# Interface edits in a minibinder against a Daphnia C1q domain-containing protein

A methionine at the very start of the chain marked one end of the site on the target, a C1q domain-containing protein from Daphnia. From there the site ran along a strand and took in nearby residues from the chain's opposite end. All structures and binding effects described here were predicted by computation, with no experimental measurement.

Target sequence: MIGTVDVKSTPTYFYAQMTSSYSTVNTAVPFGSAKVNVGNAFTPSTGIFVAPTQGRYYFAYSGISGSTGALRVDLQLKAGTANWALVGEANSNGGFQTCALHSTLDLLKGDQVRLYLTSGTIYENTQYLYTNYVGWLMEDTDLTV

Starting binder sequence: SREERFRAALRSIARILLSLANRYNLHIRATVADRGRDDGEDVYDLILEIRRGSKVRIFEYRRVPVSRIRAVLASAVRAFLQ

Backbone model:
Amino acid sequence: MIGTVDVKSTPTYFYAQMTSSYSTVNTAVPFGSAKVNVGNAFTPSTGIFVAPTQGRYYFAYSGISGSTGALRVDLQLKAGTANWALVGEANSNGGFQTCALHSTLDLLKGDQVRLYLTSGTIYENTQYLYTNYVGWLMEDTDLTV
Amino acid sequence: SREERFRAALRSIARILLSLANRYNLHIRATVADRGRDDGEDVYDLILEIRRGSKVRIFEYRRVPVSRIRAVLASAVRAFLQ
């Protein structure tokens, strides 16, 4: 018996910024565009990342609160068919204050990741560029067969 | 069955090679031939074409036992990167 395997690198990483403030609480945070979207795993309009392969991924967010104070932005994971679950939170309790989060996640193919606005305003304008959201595949998880 | 073991070996090789390809930005084509058994372990011939940009190398290994497949694939990639 003879078989063939043909594989090519599938790099996965994105970098997104916002073009305007976002204040719709209890929603996933959308983005106007992605400056980088290698592998097309991130959908800017929904703000959802879908892991194209099993592996270890890194996510980071930074942004600034609006004038009314307190900003809470959650990183959430949907594993398979499960409900969205909290992974970590970026928080500020003052107006025009920076907040950030960073997380390493072991994901299965098809797992989804999003930012979720639980309170406050993400303050932004095309001239400010305070809001930065990145994610990338750090390494494939070892195959256990 | 022998056929089931061969398909399992192909899937394992595909997963290992995809991981290596992603880590080092490679394109890898492998031909795998079932060569029966040595000492009760399945053995395979492997021909690996490894490419990155304009750089291409071909590696050939005969009668590789299943227990050695991961090491052989990793060694070929290391040799390509040097």
């Amino acid at each position: 018996m003879i078989g063939t395997v043909d594989v090519k690198s599938t790099p996965t990483y994105f970098y997104a910024q916002m073009t305007s403030s976002y204040s719709t609480v209890n929603t996933a945070v959308p983005f106007g565009s992605a400056k980088v979207n290698v592998g097309n795993a991130f959908t800017p309009s929904t703000g959802i990342f879908v892991a194209p392969t099993q592996g270890r991924y890194y996510f980071a967010y930074s942004g600034i609160s609006g004038s009314t104070g307190a900003l809470r932005v959650d990183l959430q994971l949907k594993a398979g068919t499960a409900n969205w679950a909290l992974v970590g939170e970026a928080n500020s309790n003052g107006g025009f204050q920076t907040c950030a989060l960073h997380s390493t996640l072991d994901l299965l193919k098809g797992d989804q990741v999003r930012l979720y606005l639980t309170s406050g305003t993400i303050y932004e304008n095309t001239q400010y560029l305070y809001t930065n959201y990145v994610g990338w595949l750090m390494e494939d998880t070892d195959l256990t067969v | 069955s022998r056929e089931e073991r061969f398909r399992a070996a192909l899937r394992s090789i595909a997963r290992i090679l995809l991981s290596l390809a992603n880590r080092y930005n490679l394109h890898i084509r492998a031909t795998v031939a079932d060569r029966g058994r040595d000492d009760g372990e399945d053995v395979y011939d492997l021909i690996l074409e490894i490419r990155r940009g304009s750089k291409v190398r071909i590696f050939e290994y005969r009668r590789v036992p299943v227990s050695r497949i991961r090491a052989v694939l990793a060694s070929a990639v290391r040799a390509f990167l040097q």

The binder's first strand and the preceding loop paired with the target through backbone hydrogen bonds to target Met1, Gly3, Val5, Val7 and Ser9. The binder's first helix lay along the same stretch and also reached target Asp140 and Leu143. Every edit was to the binder, and each mutant was made from, and compared with, the best design so far.

## 1. Asn25→Arg

Binder Asn25, in the loop, hydrogen-bonded to target Ser9. The mutant came out level in the prediction and was not kept. Arginine only grazed Ser9, suggesting that the hydrogen bond contributed little.

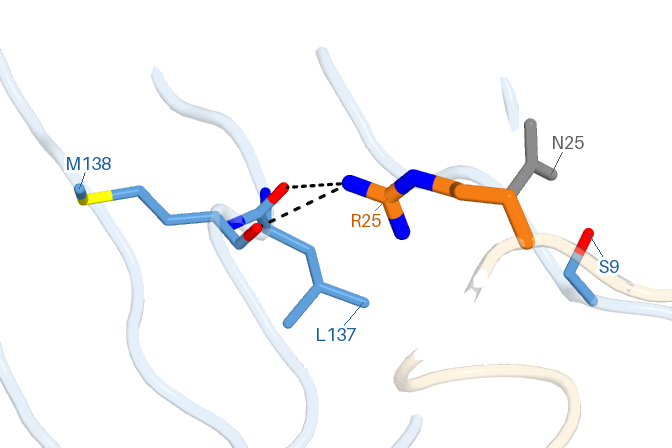
Asn25→Arg is shown with the old side chain in gray, the new one in orange, and target Ser9, Leu137 and Met138 in blue. Dashes in these pictures mark polar contacts in a single prediction; the description keeps to bonds found in a majority of the models.

## 2. Asn25→Gln + Arg29→Tyr

Binder Asn25 bonded to target Ser9, while strand residue Arg29 formed a salt bridge with target Asp6. Predicted affinity was essentially unchanged, and the starting design remained. Gln25 brushed target Ser9 and Pro11, Tyr29 rested on target Thr4 and Asp6, and binder Arg15 gained a salt bridge to target Asp142. Gains may have offset losses.

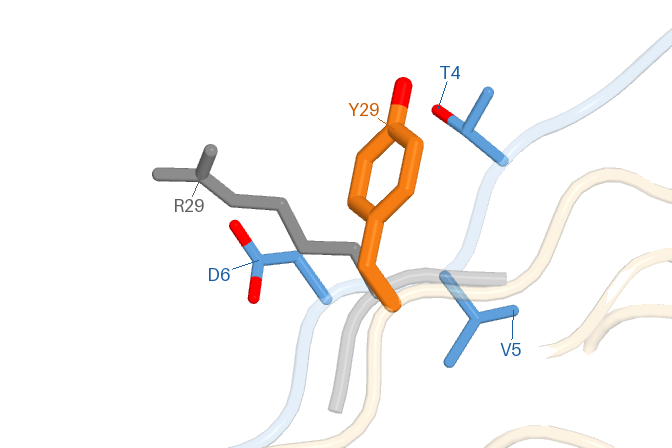
Arg29→Tyr is shown beside target Thr4, Val5 and Asp6.

## 3. Phe6→Val

Phe6, on the binder's first helix, covered target Met1, Ile2 and Gly3. The mutant was inferior by the score and was dropped. It could not be placed reliably on the target, so its contacts were unknown. Glycine leaves the backbone exposed, and valine was probably too short to cover it as the ring had.

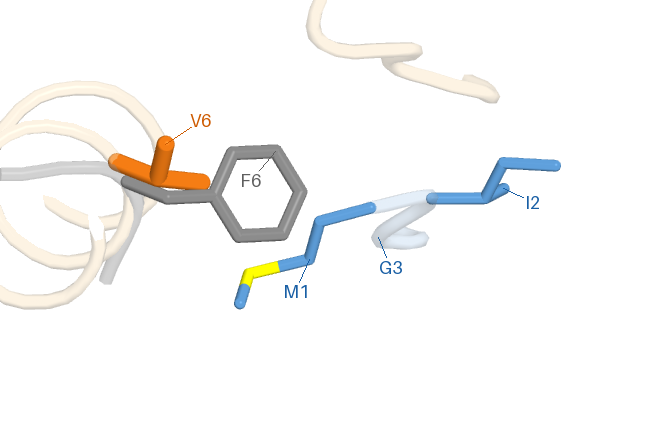
Phe6→Val is shown with target Met1, Ile2 and Gly3.

## 4. Glu3→Gln + Ala33→Leu + Asp34→Arg

Binder Glu3 in the helix and Asp34 in the strand lay against target Met1, while Ala33 scarcely reached target Met1 and Ile2. The mutant was comparable by the score and was not adopted. Leu33 gained contact with Ile2, Gln3 largely lost Met1, and Arg34 preserved both packing and the backbone bond. Charge at position 34 appeared unimportant.

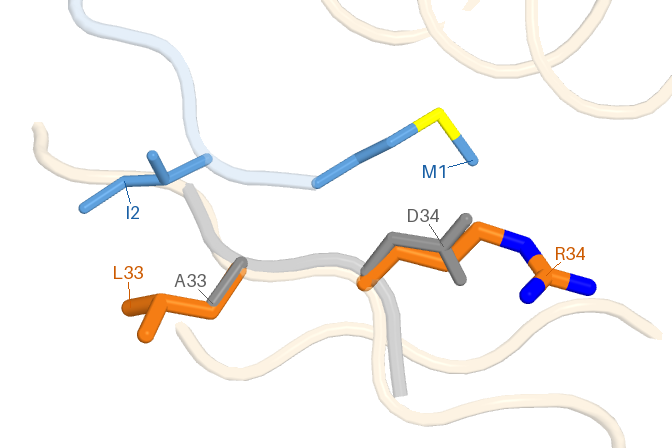
Ala33→Leu + Asp34→Arg is shown near target Met1 and Ile2.

## 5. Ala14→Lys

Ala14, midway along the binder's first helix, touched only target Val5. Predicted affinity increased, and this mutant became the best design so far. Lysine lay against target Val5, Val7, Asp142, Leu143 and Val145, hydrogen-bonded to the backbone of target Asp142 and Thr144, and formed a salt bridge with Asp142. Binder Leu10 also gained contact with Val145.

Lysine probably suited this spot because its hydrocarbon stem could pass between nonpolar side chains while its charged tip reached a carboxylate and backbone oxygens, linking both ends of the target chain.

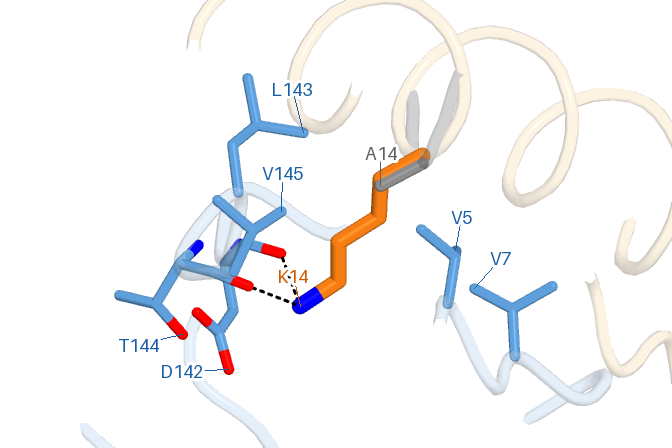
Ala14→Lys is shown among target Val5, Val7 and Asp142 through Val145.

## 6. Arg11→Leu + Arg29→Asn

Binder Arg11, on the helix, touched target Val145, and Arg29 paired with target Asp6. The mutant came out behind in the prediction and was discarded. Leu11 contacted target Leu143 and Val145, Asn29 replaced the salt bridge with a hydrogen bond, and binder Lys14 lost target Val7. Since mutant 2 had tolerated losing that bridge, Arg11→Leu may have been the costlier edit, though it was not isolated.

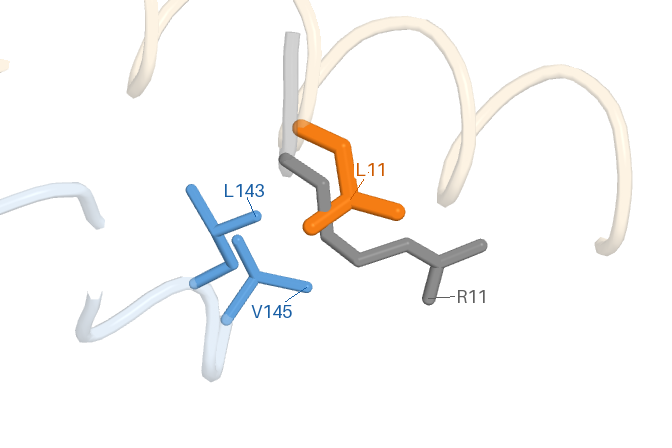
Arg11→Leu is shown beside target Leu143 and Val145.

## 7. Leu18→Gln + Asn25→Arg + Val72→Thr

Binder Leu18, on the first helix, sat against target Val7 and Asp140. Asn25 now only skimmed target Ser9, and Val72, on the second helix, had no lasting contact. Predicted affinity decreased, and the edits were rejected. Gln18 retained Val7 and bonded to the backbone of target Lys8, and the helix gained contacts with target Thr10 and Leu143. However, binder Leu10 and Arg11 lost target Val145, and Lys14 lost Val7. A polar residue at position 18 may have shifted the helix.

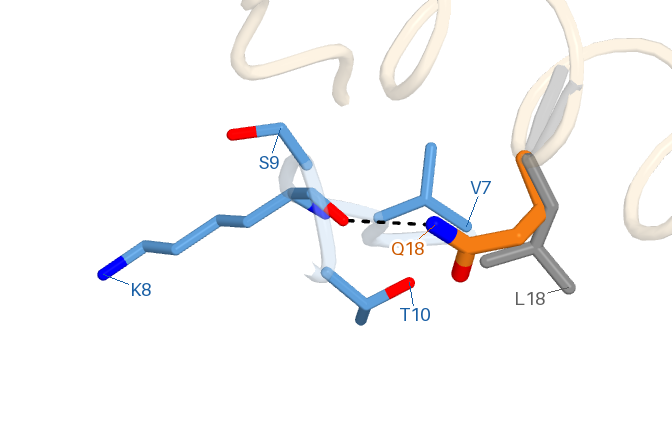
Leu18→Gln is shown with target Val7, Lys8, Ser9 and Thr10.

## 8. Leu10→Tyr + Val32→Tyr

Binder Leu10 contacted target Gly3 and Val145 from the helix, and strand residue Val32 shared a backbone bond with Gly3. The pair was predicted to destabilize the complex and was not kept. Tyr10 touched target Val5 instead, and Tyr32 added packing against target Gly3 and Thr4. Binder Lys14 lost target Val7 and both its hydrogen bond and salt bridge to target Asp142, so the bulky rings may have displaced it.

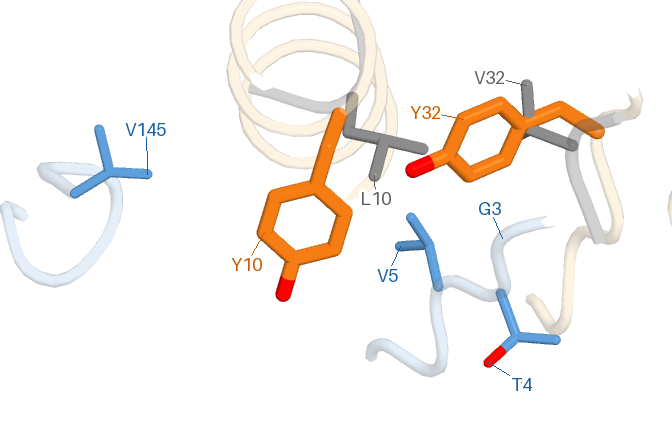
Leu10→Tyr + Val32→Tyr is shown with target Gly3, Thr4, Val5 and Val145.

## 9. Asn25→Gly + Ile28→Phe + Ala33→Val

Binder Ile28 paired with the backbone of target Val7, while Asn25 and Ala33 made only glancing contacts. Inferior by the score, the mutant was set aside. Phe28 kept the backbone bond and Val33 gained contact with target Ile2, so the contacts did not explain the decline.

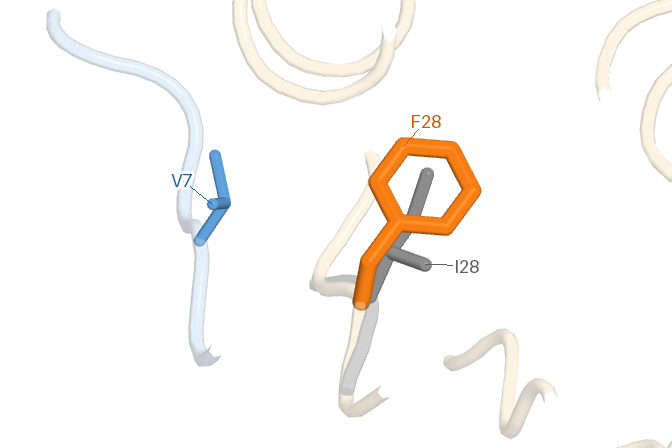
Ile28→Phe is shown next to target Val7.

## 10. Arg35→Lys

Arg35, on the binder's first strand, made no persistent contact with the target. Predicted affinity stayed about the same, and the edit was not retained. Lysine made none either, consistent with a conservative exchange outside the interface.

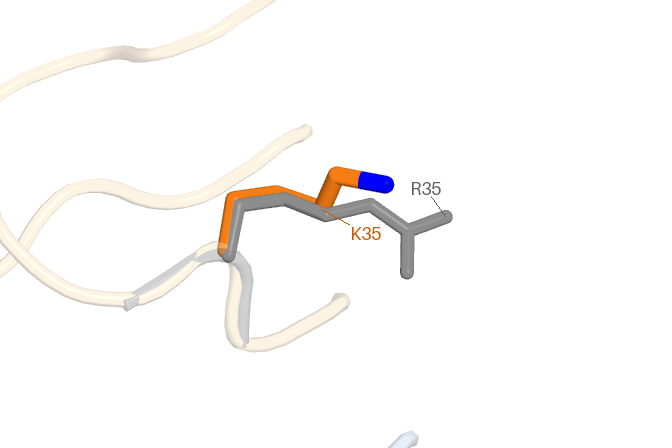
Arg35→Lys is shown with no target residue close enough to draw.

## 11. Lys14→Met + Arg15→Leu + Ile28→Trp

Binder Lys14 linked the target strand to the Asp142 region, Arg15 touched target Leu143, and Ile28 paired with target Val7. The mutant came out far behind in the prediction and was dropped. No dependable binding arrangement emerged. Methionine cannot reproduce lysine's salt bridge, a plausible cause, although the other edits could have contributed.

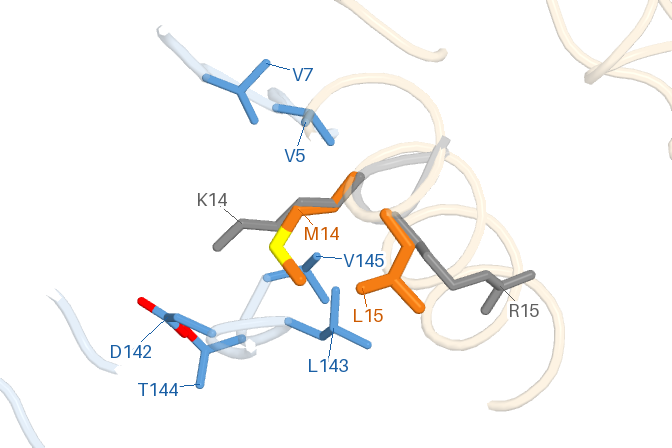
Lys14→Met + Arg15→Leu is overlaid on the earlier pose, with target Val5, Val7 and Asp142 through Val145.

## 12. Ala30→Asn + Val32→Gln

Binder Ala30 and Val32 paired with the backbone of target Val5 and Gly3, respectively. The prediction was roughly a tie, and neither edit was carried forward. Both bonds persisted, and binder Arg29 gained contact with target Thr4. Because strand pairing uses main-chain atoms, it could presumably accommodate these side chains.

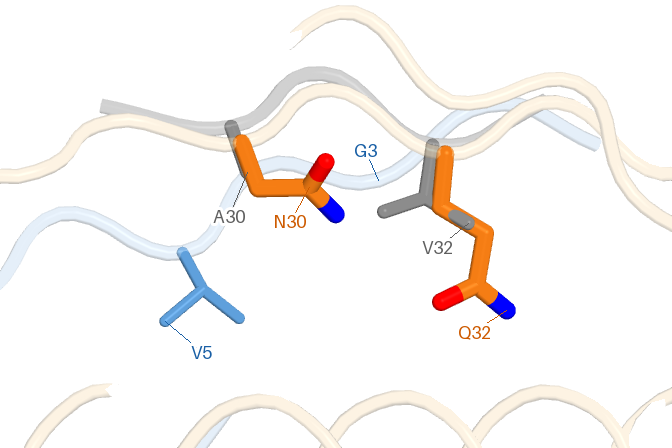
Ala30→Asn + Val32→Gln is shown with target Gly3 and Val5.

## 13. Asn25→Thr

Binder Asn25 lay at the fringe of target Ser9. The mutant was about equal by the score and was not adopted. Threonine was just as peripheral, and a new contact between binder Leu17 and target Val7 brought no evident benefit.

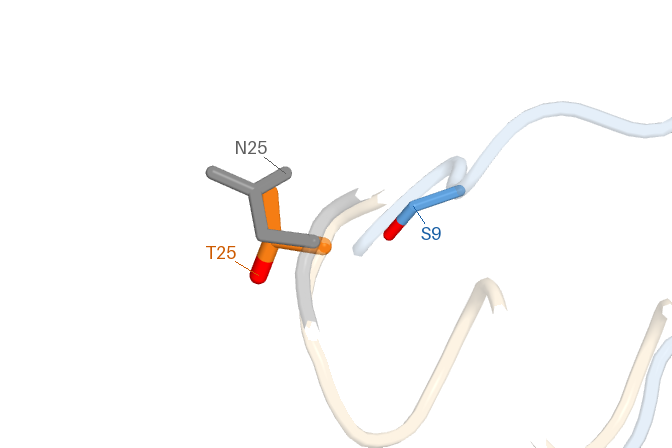
Asn25→Thr is shown near target Ser9.

## 14. Asn25→Leu + Asp34→Tyr + Ala74→Glu

Binder Asn25 grazed target Ser9, Asp34 held target Met1, and Ala74, on the second helix, had no regular partner. Together the edits were predicted to stabilize the complex, and they joined Lys14 in the best design so far. Leu25 settled against target Pro11, Tyr34 kept the packing and backbone bond to Met1, and Glu74 stayed outside the interface. Nonpolar contact with the proline ring, which arginine, glutamine, glycine and threonine had not established, offered a likely reason, but no edit was tested alone.

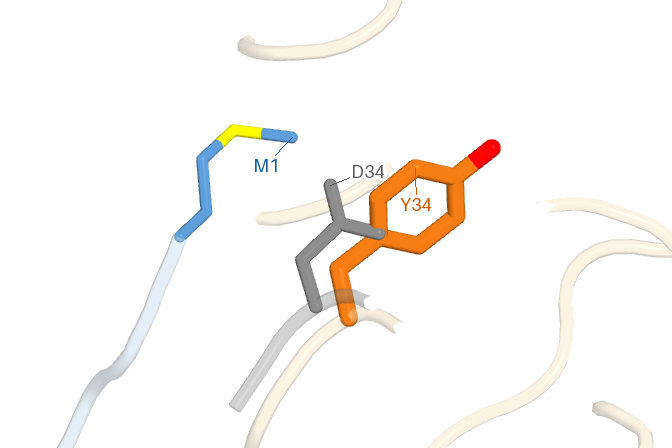
Asp34→Tyr is shown beside target Met1.

## 15. Arg15→Phe + Leu25→Met + His27→Phe

Binder Arg15 touched target Leu143, Leu25 touched target Pro11, and strand residue His27 hydrogen-bonded to target Asp6 while lying against target Lys8. Predicted affinity decreased sharply, and the mutant was rejected. Phe15 and Met25 kept their partners, but Phe27 made only faint contacts, and packing against target Val7 passed from binder Lys14 to Ile28. Phenylalanine cannot supply histidine's hydrogen bond, which may explain part of the loss.

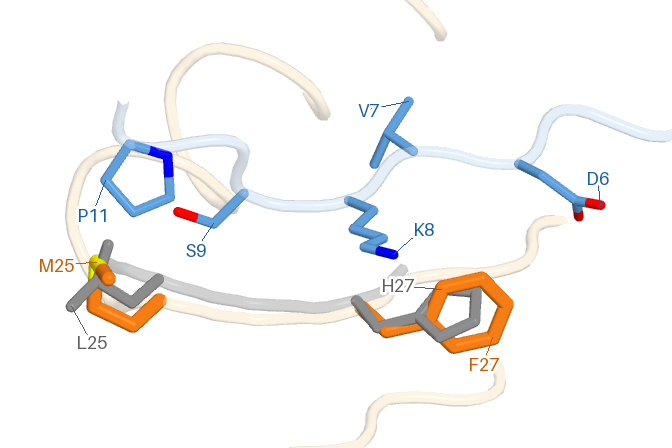
Leu25→Met + His27→Phe is shown with target Asp6 through Ser9 and Pro11.

## 16. Arg15→Leu + Leu25→Met + Ala30→Gly

Binder Arg15, Leu25 and Ala30 engaged target Leu143, Pro11 and Val5, respectively. The mutant was far inferior by the score and was discarded. Those contacts survived, but binder Leu10 and Arg11 lost target Val145, and Lys14 lost target Val7. Glycine may have loosened the strand. Alternatively, removing Arg15 or introducing Met25, both shared with mutant 15, may have been responsible.

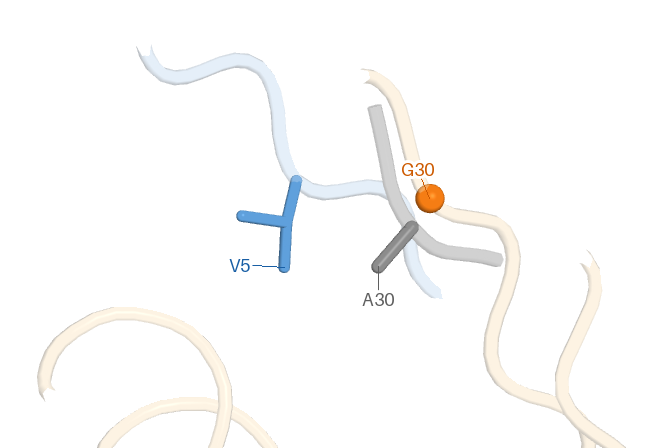
Ala30→Gly is shown with target Val5.

## 17. Lys14→Val + Leu26→Gly + Ala30→Lys

Binder Lys14 formed the salt bridge to target Asp142, while loop residue Leu26 and Ala30 paired with the backbone of target Ser9 and Val5. The edits were predicted to destabilize the complex greatly and were not kept. The binder's position was too uncertain to assign contacts. Valine lacks lysine's reach and charge, which probably mattered, although the other edits might also have disturbed the pairing.

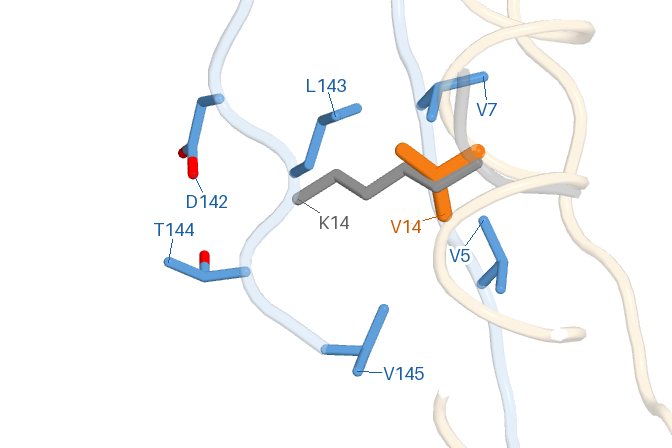
Lys14→Val is overlaid on the earlier pose, with target Val5, Val7 and Asp142 through Val145.

## 18. Arg11→Phe + Asn22→Ser + Val32→Phe

Binder Arg11 touched target Val145, helix residue Asn22 contacted target Ser9 and bonded to the backbone of target Thr10, and Val32 paired with target Gly3. This mutant came out behind in the prediction and was dropped. Phe11 retained Val145, but Ser22 lost the hydrogen bond. Phe32 covered target Gly3 and Thr4, while binder Leu10 lost Gly3 and Leu17 gained target Val5. The missing bond or crowding by a ring at position 32, as suspected in mutant 8, could have contributed.

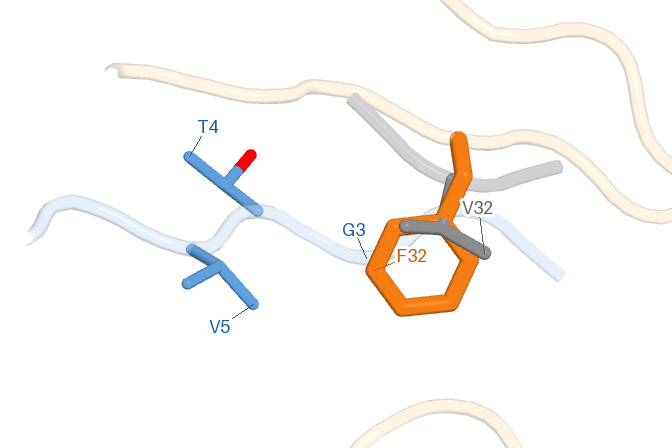
Val32→Phe is shown beside target Gly3, Thr4 and Val5.

## 19. Ser19→Pro + Val66→Lys

Neither Ser19, on the binder's first helix, nor Val66, on its second, consistently touched the target at this stage. The mutant was superior by the score, and both edits were kept. Neither new residue made steady contact, although binder Ile28 gained packing against target Val7. Proline can bend a helix and might have adjusted the fit indirectly, but the contacts did not establish a cause.

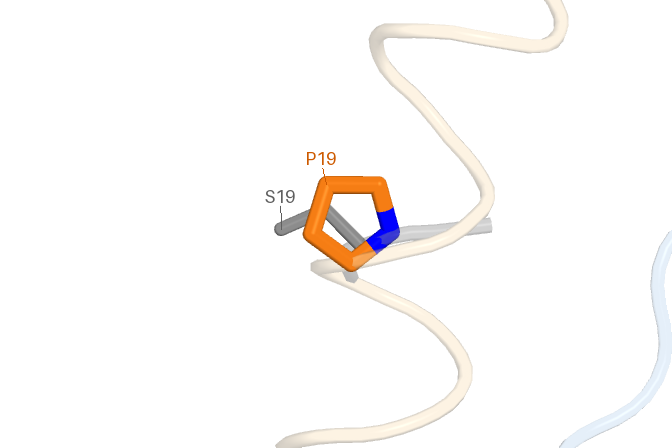
Ser19→Pro is shown with no target residue near enough to draw.

## The final design and the target's preferences

Mutant 19 was the best overall and came out far ahead of the starting design in the prediction, with a confidently modelled interface. It carried Ala14→Lys + Ser19→Pro + Asn25→Leu + Asp34→Tyr + Val66→Lys + Ala74→Glu.

Final binder sequence: SREERFRAALRSIKRILLPLANRYLLHIRATVAYRGRDDGEDVYDLILEIRRGSKVRIFEYRRVPKSRIRAVLESAVRAFLQ

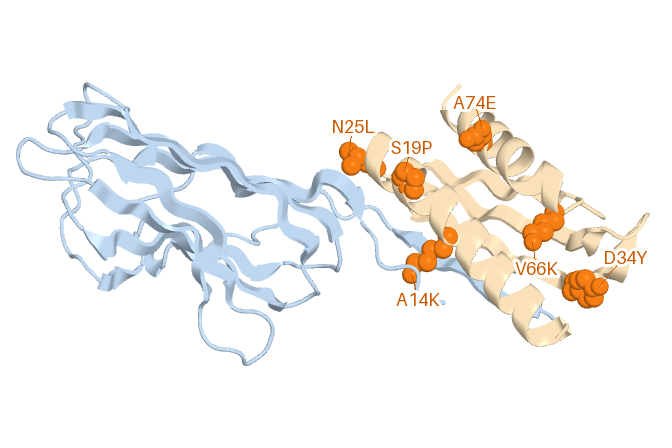
The final complex is shown with the target in pale blue, the binder in pale orange, and side chains that differ from the start as orange spheres.

The predictions favored a binder that paired with the target backbone through positions 26, 28, 30, 32 and 34 and covered the same target strand with nonpolar helix residues, notably a large ring at 6 and leucines at 10 and 18. The clearest preference was for lysine at binder position 14, combining nonpolar packing with a salt bridge to target Asp142. Evidence from combined edits more tentatively favored binder Leu25 against target Pro11, hydrogen bonds from binder Asn22 and His27, and arginines at 11 and 15.

The predictions disfavored shrinking binder Phe6 to valine. They also disfavored combinations that replaced Lys14, made position 18 polar, made 11 or 15 hydrophobic, placed glycine at 26 or 30, or put aromatic rings at 10, 28 or 32.